Mutating a minibinder against a Streptomycetaceae immunity protein

The target is a contact-dependent growth inhibition system immunity protein from Streptomycetaceae, possibly a single domain of it. The binding site spans helices and loops and mixes charged side chains, several of them arginines, with nonpolar ones.

Target sequence: MTPVPPVNRGRSPEELERDAWPDPPADATRLVTTVHALRRRPIGTLTVEDLRRLLGQQVGVPFVLPLALEILRRNPMAEGDLYEGDLLAAVLALPPEVWHASPHLAREARAVLAALPAPPPGRPPAVGAVGQRGLSSSRGPR

Starting binder, 92 residues: MSKVEQVKEAVAAAFEKLEEKAEEEVNNDDDDDTILLYRIMARAKDAINEYFYELVARVGLDDEEEEEVKKFIKSQFLEFRERVEQLLEARR

The two are predicted to dock like this:
Amino acid sequence: MTPVPPVNRGRSPEELERDAWPDPPADATRLVTTVHALRRRPIGTLTVEDLRRLLGQQVGVPFVLPLALEILRRNPMAEGDLYEGDLLAAVLALPPEVWHASPHLAREARAVLAALPAPPPGRPPAVGAVGQRGLSSSRGPR
Amino acid sequence: MSKVEQVKEAVAAAFEKLEEKAEEEVNNDDDDDTILLYRIMARAKDAINEYFYELVARVGLDDEEEEEVKKFIKSQFLEFRERVEQLLEARR
């Protein structure tokens, strides 16, 4: 098996996806214009909040998710703009097909969950919450 | 009432609505507590950010006022997370 090469951090998500989006409409929301702009910046310059935004909109996921997991491995509670763990929240909210397509990333996400300082209260955590059937394979369309 | 206080009050009301939605989701979704917590938090952040920046533009907050409201929003997220955790605990 050939090792996966590291993502070229000098490239933008647009370049890595090889998919040039048209410019956003003049009346696009701030969210839309921000996502378009982030797709054109070198992926290595993106902040935690930038990565969170791209993941929340499911943009550039094959290239953004590995970087997010790299950050989360070092600091699972990495904070974007508003609260500790908001990058992790965006990762865990990704739809099951993302995890089914990338079992090795699912394993990395499970490792991040296992390293959390304490389990949240409530129900016992499921083993490998991003696990063998995605985060929840029952019913959730994207 | 100051611009900052108006925006804080509107944001607080939005968090009340988000708590109601979170309660409904917790009661109707039996997914893992950790996954559900972070999913609720992610949706809440997206909703609050969009609403906050709409208010910033409409009310006309300057940079200092915007930062003051952001500090309030951060405190509200701490309380919101705690409430969601309580809801998850209560359904056990």
């Amino acid at each position: 098996m050939t090792p996966v090469p590291p993502v070229n951090r000098g490239r933008s998500p647009e370049e890595l996806e090889r998919d040039a989006w048209p410019d956003p409409p003049a009346d696009a929301t701030r969210l839309v214009t921000t996502v378009h702009a982030l797709r054109r910046r070198p992926i290595g310059t993106l902040t935690v909040e930038d990565l969170r935004r791209l993941l929340g909109q499911q943009v550039g996921v094959p290239f953004v998710l590995p970087l997010a997991l790299e950050i989360l491995r070092r600091n699972p509670m990495a904070e974007g703009d508003l609260y500790e763990g908001d990058l992790l929240a965006a990762v865990l909210a990704l739809p099951p097909e993302v995890w089914h397509a990338s079992p090795h990333l699912a394993r990395e996400a499970r490792a991040v969950l296992a390293a959390l300082p304490a389990p949240p209260p409530g129900r016992p955590p499921a083993v490998g919450a991003v696990g063998q059937r995605g985060l929840s394979s029952s019913r959730g369309p994207r | 009432m100051s611009k900052v206080e108006q925006v804080k009050e509107a944001v607080a009301a939005a968090f009340e609505k988000l708590e109601e939605k979170a309660e409904e989701e917790v009661n109707n979704d039996d997914d893992d507590d950790t996954i559900l917590l972070y999913r609720i938090m992610a949706r809440a952040k997206d909703a609050i950010n969009e609403y906050f920046y709409e208010l910033v533009a409409r009310v006309g907050l300057d940079d200092e006022e915007e930062e003051e409201v952001k500090k309030f929003i951060k405190s509200q997220f701490l309380e919101f997370r705690e409430r969601v955790e309580q809801l998850l605990e209560a359904r056990r």

All structures and outcomes here come from computation and have not been checked by experiment. Each round mutates the incumbent, the best binder so far. Mutations are always in the binder, and the residues they contact belong to the target.

Round 1 changes tyrosine 53 to aspartate, phenylalanine 77 to aspartate and arginine 91 to glutamate. Tyr53 lies against target Arg30, Phe77 against Leu82 and Tyr83, and Arg91 near the like-charged Arg123. The variant is a poorer predicted binder and cannot be placed reliably. A charge facing nonpolar Leu82 may be costly.

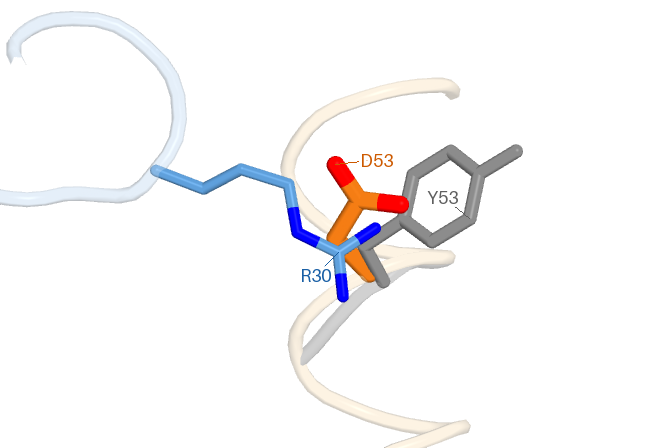
Tyrosine 53 to aspartate, overlaid on the earlier pose beside Arg30, with the old side chain gray, the new one orange and target residues blue. In every panel, a dashed line is a polar contact in that particular model; the text counts only contacts that most of the models share.

Round 2 changes aspartate 32 to methionine, tyrosine 38 to isoleucine and aspartate 46 to tryptophan. Asp32 touches target Pro125, Tyr38 rests on Leu88, Ala89 and Leu92, and Asp46 pairs with Arg52. A large predicted loss follows, with no dependable pose. Removing an aromatic anchor and a salt bridge together could explain it.

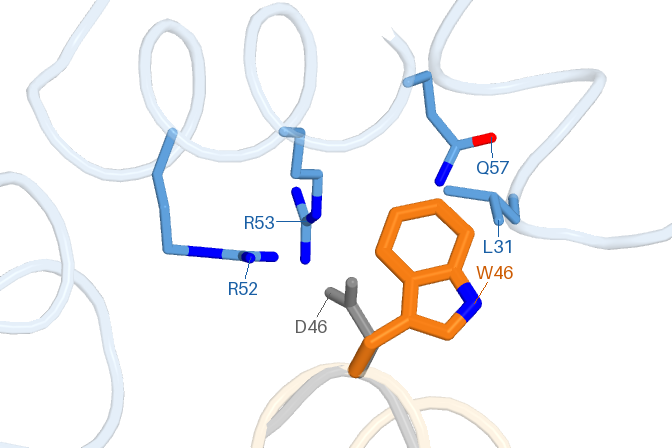
Aspartate 46 to tryptophan, overlaid on the earlier pose near Leu31, Arg52, Arg53 and Gln57.

Round 3 changes lysine 45 to serine, tyrosine 53 to asparagine and alanine 57 to aspartate, all in the second helix. Lys45 pairs with target Glu49 and Asp86 but crowds the positive Arg52, Tyr53 touches Arg30, and Ala57 has no stable partner. Predicted binding is greatly improved, and this becomes the incumbent. In a shifted pose, Ser45 hydrogen-bonds to Tyr83, Asn53 stays against Arg30, and Asp57 forms a salt bridge with Arg30. Both the relieved repulsion and the new charge pair may contribute.

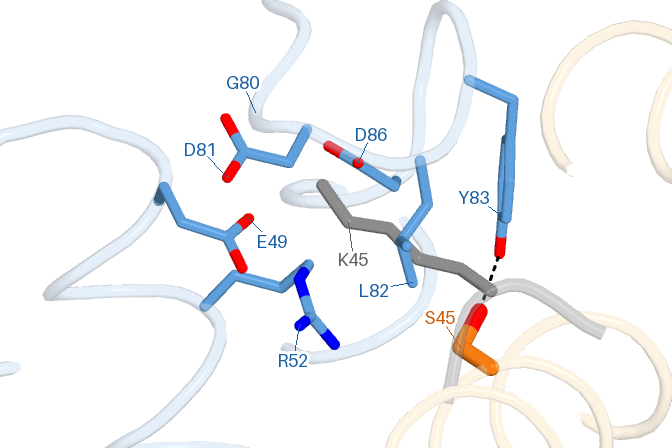
Lysine 45 to serine, near Glu49, Arg52, Leu82, Tyr83 and Asp86.

Round 4 changes methionine 41 to leucine, serine 45 to threonine and aspartate 46 to threonine. Met41 and Ser45 engage target Tyr83, while Asp46 now only grazes Arg52 and Gly56. The set is predicted to weaken binding sharply. The pose moves, yet the Tyr83 contacts persist and Thr45 adds Leu82, so the contacts leave the loss unexplained.

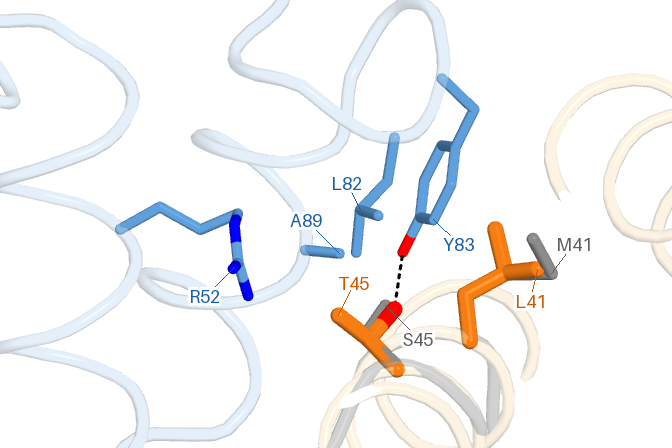
Serine 45 to threonine and methionine 41 to leucine near Arg52, Leu82, Tyr83 and Ala89, with the old binder overlaid on the new pose.

Round 5 changes alanine 42 to methionine, aspartate 57 to tyrosine and lysine 74 to methionine. Ala42 sits against target Ala89, while Asp57 and Lys74 pair with Arg30 and Glu79. Predicted binding is much reduced, and the pose is uncertain. Neither replacement for the charged residues can form a salt bridge, and Met42 may be too bulky.

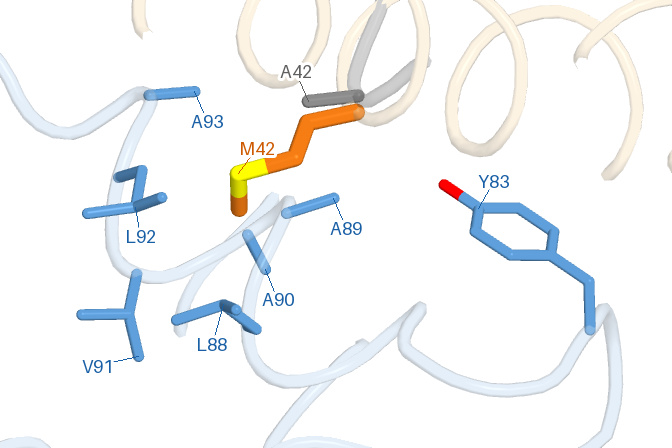
Alanine 42 to methionine, overlaid on the earlier pose near Tyr83, Ala89, Ala90 and Ala93.

Round 6 changes arginine 39 to lysine, asparagine 49 to leucine and valine 56 to alanine. Arg39 has no lasting contact, Asn49 brushes target Arg52 and Leu82, and Val56 touches Arg30. The result is a predicted gain, and all three mutations are kept. Lys39 reaches Gly131, Leu49 settles against Leu82, and Ala56 leaves Arg30. The nonpolar match between the leucines is a plausible contributor.

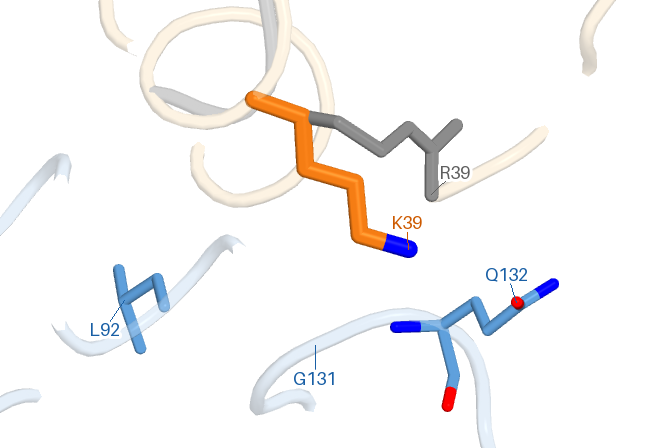
Arginine 39 to lysine near Leu92, Gly131 and Gln132, with the old binder overlaid on the new pose.

Round 7 changes aspartate 32 to glutamate, glutamate 89 to lysine and arginine 92 to histidine. Asp32 touches target Ala129, Glu89 skims Pro121, and Arg92 hydrogen-bonds to the Gly122 backbone. Predicted binding is essentially unchanged, so the incumbent stays. The pose shifts and none of the replacements holds a contact, suggesting that these peripheral interactions matter little.

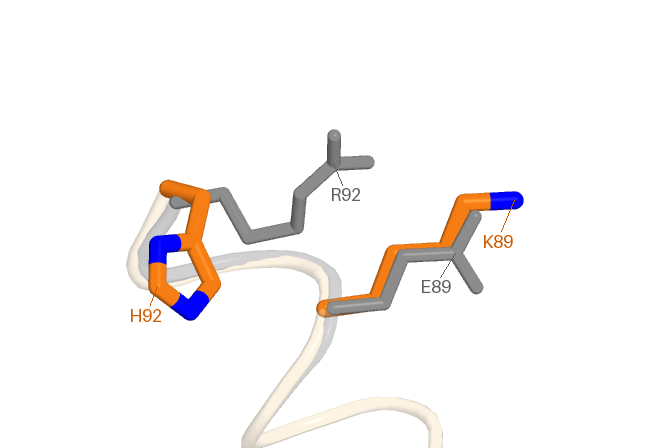
Arginine 92 to histidine and glutamate 89 to lysine, with the old binder overlaid on the new pose and no target residue close enough to draw.

Round 8 changes aspartate 31 to glutamate, alanine 47 to proline and glutamate 85 to arginine. None of the original residues has a consistent target contact. This is a better predicted binder and becomes the incumbent. Glu31 only grazes target Ser137 and Ser138, and the other two remain unengaged. Elsewhere, binder Ile35 gains Leu113, Tyr38 gains Leu116, and Asp46 hydrogen-bonds to Gln57. The benefit seems indirect, perhaps through proline adjusting the second helix.

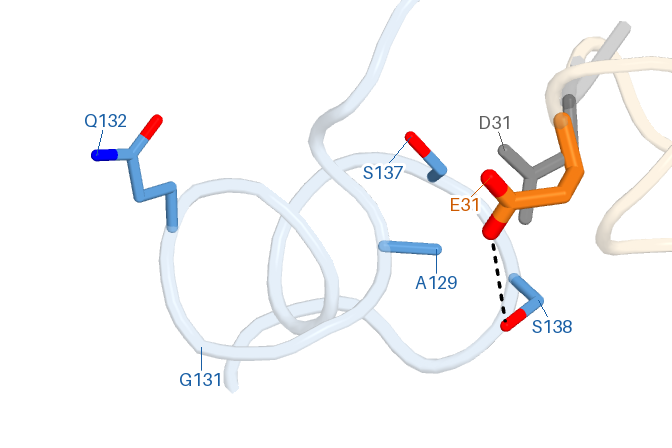
Aspartate 31 to glutamate, near Ala129, Gly131, Gln132, Ser137 and Ser138.

Round 9 changes lysine 39 to tyrosine, aspartate 46 to arginine and aspartate 57 to glutamate. Lys39 brushes target Leu92 and Ala93, Asp46 engages Arg52 and Gln57, and Asp57 pairs with Arg30. The predicted loss is large. In a shifted pose, Tyr39 reaches Leu92 and Leu135, Arg46 bonds to the Gly56 backbone, and Glu57 touches Thr29. Both original salt bridges disappear, which probably outweighs the additions, including a new one from binder Asp63 to Arg30.

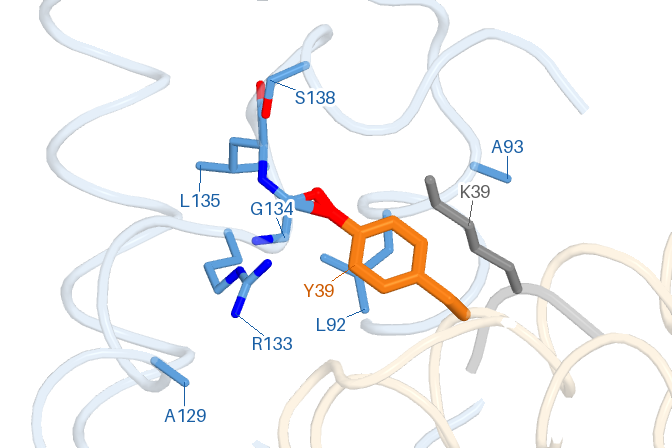
Lysine 39 to tyrosine, near Leu92, Ala93, Arg133 and Leu135.

Round 10 changes aspartate 32 to serine, serine 45 to arginine and phenylalanine 77 to tyrosine. Asp32 contacts target Pro125 and Ala126, Ser45 bonds to Tyr83, and Phe77 covers Leu82 and Tyr83. The variant is a far poorer predicted binder. Ser32 disengages, Tyr77 keeps its partners, and Arg45 pairs with Glu49 and Asp86 while approaching Arg52. This recreates the arrangement of the original lysine, so repulsion is a likely factor.

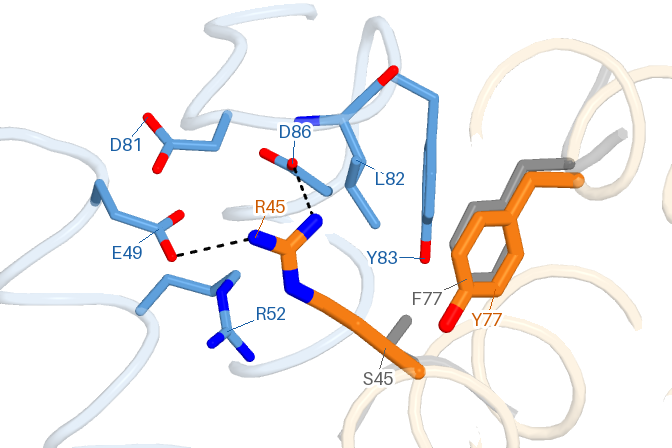
Serine 45 to arginine and phenylalanine 77 to tyrosine, near Glu49, Arg52, Leu82, Tyr83 and Asp86.

Round 11 changes aspartate 29 to serine, aspartate 32 to glutamate and arginine 92 to asparagine. Asp29 has no regular partner, Asp32 contacts target Pro125 and Ala126, and Arg92 skims Pro121 through Arg123. Predicted binding holds about level, and the incumbent remains. No replacement engages the target, again suggesting that these loop contacts are dispensable.

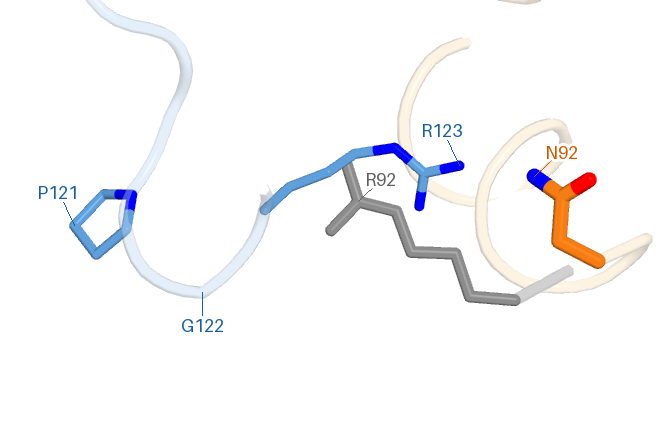
Arginine 92 to asparagine, near Pro121, Gly122 and Arg123.

Round 12 changes methionine 41 to tyrosine, alanine 42 to glutamate and phenylalanine 77 to methionine. Met41 touches target Tyr83 and bonds to it through the backbone, Ala42 meets Ala89, and Phe77 covers Leu82 and Tyr83. Together they are predicted to weaken binding greatly. Tyr41 loses the hydrogen bond, Met77 loses Leu82, and Glu42 puts a charge against Ala89, Ala90 and Ala93. Crowding may explain why the binder also releases Leu113 and Leu116.

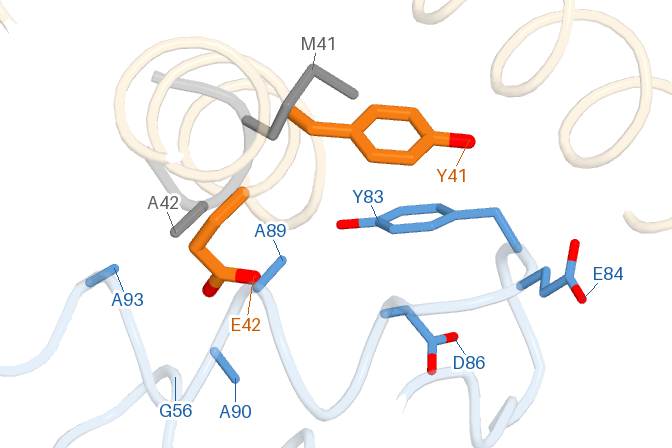
Alanine 42 to glutamate and methionine 41 to tyrosine, near Tyr83, Ala89, Ala90 and Ala93.

Round 13 changes glutamate 31 to tyrosine, alanine 42 to isoleucine and serine 45 to asparagine. Glu31 grazes target Ser137 and Ser138, Ala42 meets Ala89, and Ser45 bonds to Tyr83. Predicted binding falls steeply. Tyr31 brushes Arg133 and Asn45 keeps the Tyr83 bond, but Ile42 moves to Ala90 and Ala93, and binder Met41 loses its backbone bond. Extra bulk at position 42 may displace the helix.

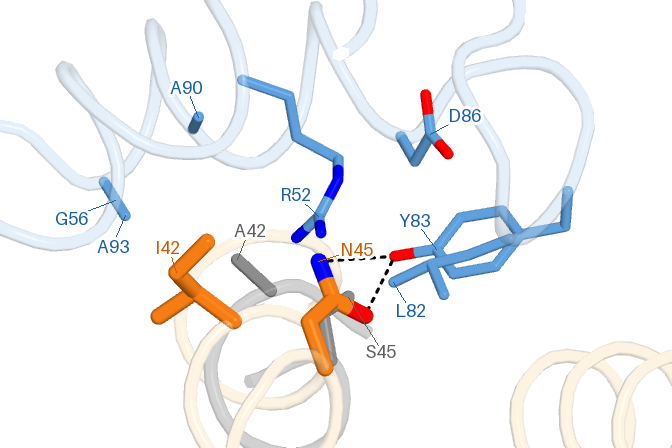
Serine 45 to asparagine and alanine 42 to isoleucine, near Leu82, Tyr83, Ala90 and Ala93.

Round 14 changes aspartate 32 to proline, aspartate 46 to leucine and arginine 92 to histidine. Asp32 and Arg92 touch the target loop running from Pro121 to Ala126, and Asp46 engages Arg52 and Gln57. A large predicted loss results. The pose shifts, Pro32 disengages, His92 skims Arg133, and Leu46 only grazes Leu31 and Gln57. Leucine cannot replace the polar bonds of aspartate, though proline may also distort the binder's loop.

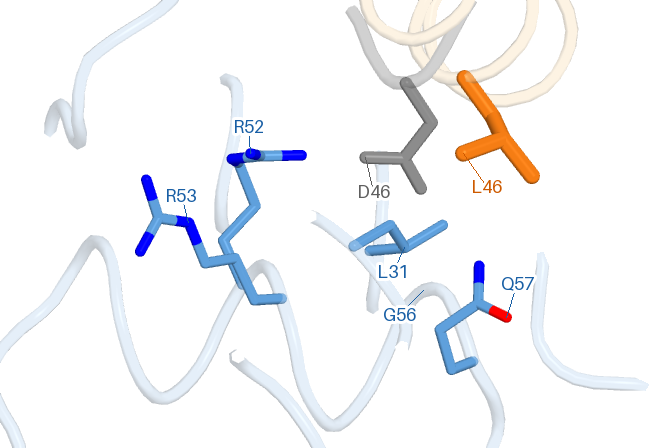
Aspartate 46 to leucine, near Leu31, Arg52, Arg53 and Gln57.

Round 15 changes aspartate 29 to serine, asparagine 53 to serine and arginine 92 to asparagine. Asp29 is unengaged, Asn53 hydrogen-bonds to target Arg30, and Arg92 skims Pro121 through Arg123. There is no clear predicted change, and the incumbent stands. Ser53 still touches Arg30 in a shifted pose, so the hydrogen bond appears optional.

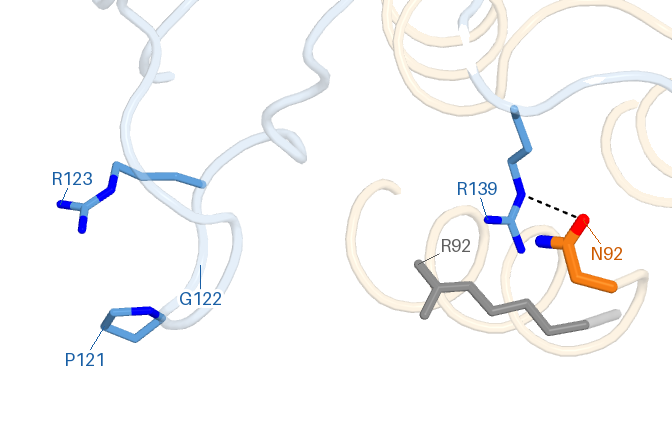
Arginine 92 to asparagine, near Pro121, Gly122, Arg123 and Arg139.

Round 16 changes aspartate 32 to glutamate, serine 45 to histidine and phenylalanine 77 to methionine. Asp32 contacts target Pro125 and Ala126, Ser45 bonds to Tyr83, and Phe77 covers Leu82 and Tyr83. Predicted binding is about the same, and nothing is carried forward. Glu32 disengages, Met77 keeps both partners, and His45 hydrogen-bonds to Arg52. A larger residue can apparently fit at position 45, perhaps because histidine is mostly uncharged.

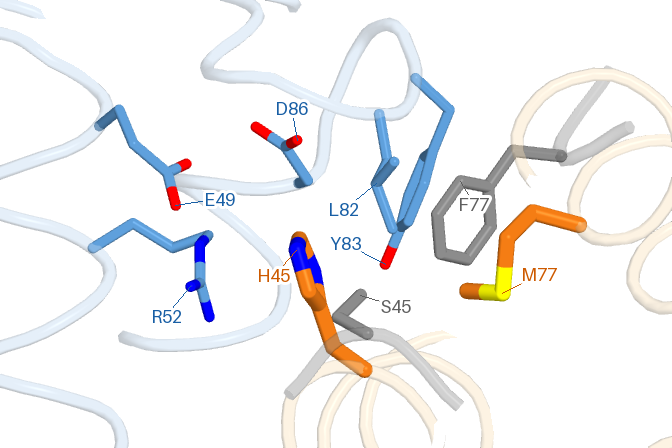
Serine 45 to histidine and phenylalanine 77 to methionine, near Glu49, Arg52, Leu82, Tyr83 and Asp86.

Round 17 changes aspartate 30 to leucine, aspartate 46 to threonine and asparagine 53 to tyrosine. Asp30 has no stable partner, Asp46 engages target Arg52 and Gln57, and Asn53 bonds to Arg30. The variant is a comparable predicted binder and is not adopted. Leu30 grazes Arg139 and Thr46 gives up the polar bonds, while Tyr53 retains Arg30 and hydrogen-bonds to Arg53. That new bond may offset the loss at position 46.

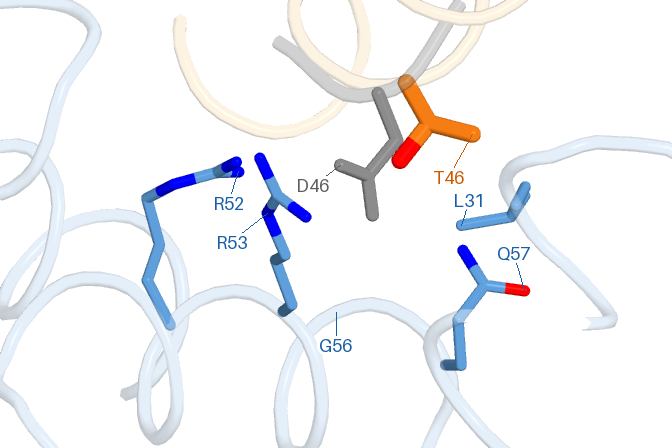
Aspartate 46 to threonine, near Leu31, Arg52, Arg53 and Gln57.

The best design is the round 8 variant, which carries the mutations of rounds 3, 6 and 8. It has a confidently modelled interface and is a far better predicted binder than the start.

Final binder: MSKVEQVKEAVAAAFEKLEEKAEEEVNNDDEDDTILLYKIMARASDPILEYFNELADRVGLDDEEEEEVKKFIKSQFLEFRERVRQLLEARR

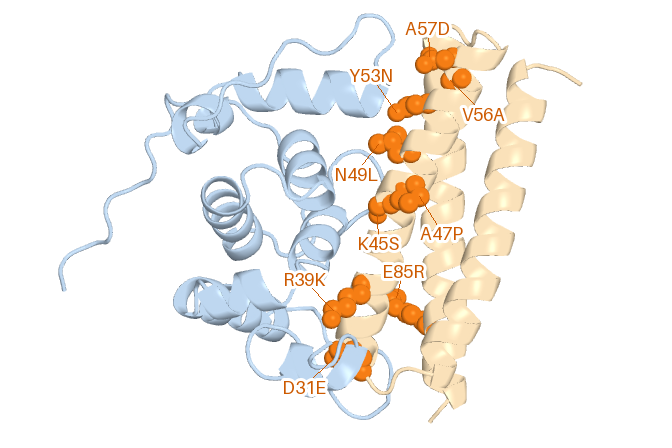
The final complex, with the target pale blue, the binder pale orange and side chains that differ from the start as orange spheres.

The predictions favor a binder whose second helix carries most of the interface, although grouped mutations make each preference an inference. Nonpolar contacts come from binder Ile35 and Tyr38 against target Leu88, Leu92, Leu113 and Leu116, and from Met41 and Phe77 around Tyr83. Alanine is favored at position 42, facing target Ala89, and serine at 45, with histidine tolerated in one combination. Around this center, binder Asp46 pairs with target Arg52, Asp57 and Glu66 with Arg30, and Lys74 with Glu79. Positions 29, 32, 53 and 92 accept some variation. The predictions disfavor bulk at 42, lysine or arginine at 45, and replacing Asp57, or Asp46 without a compensating contact.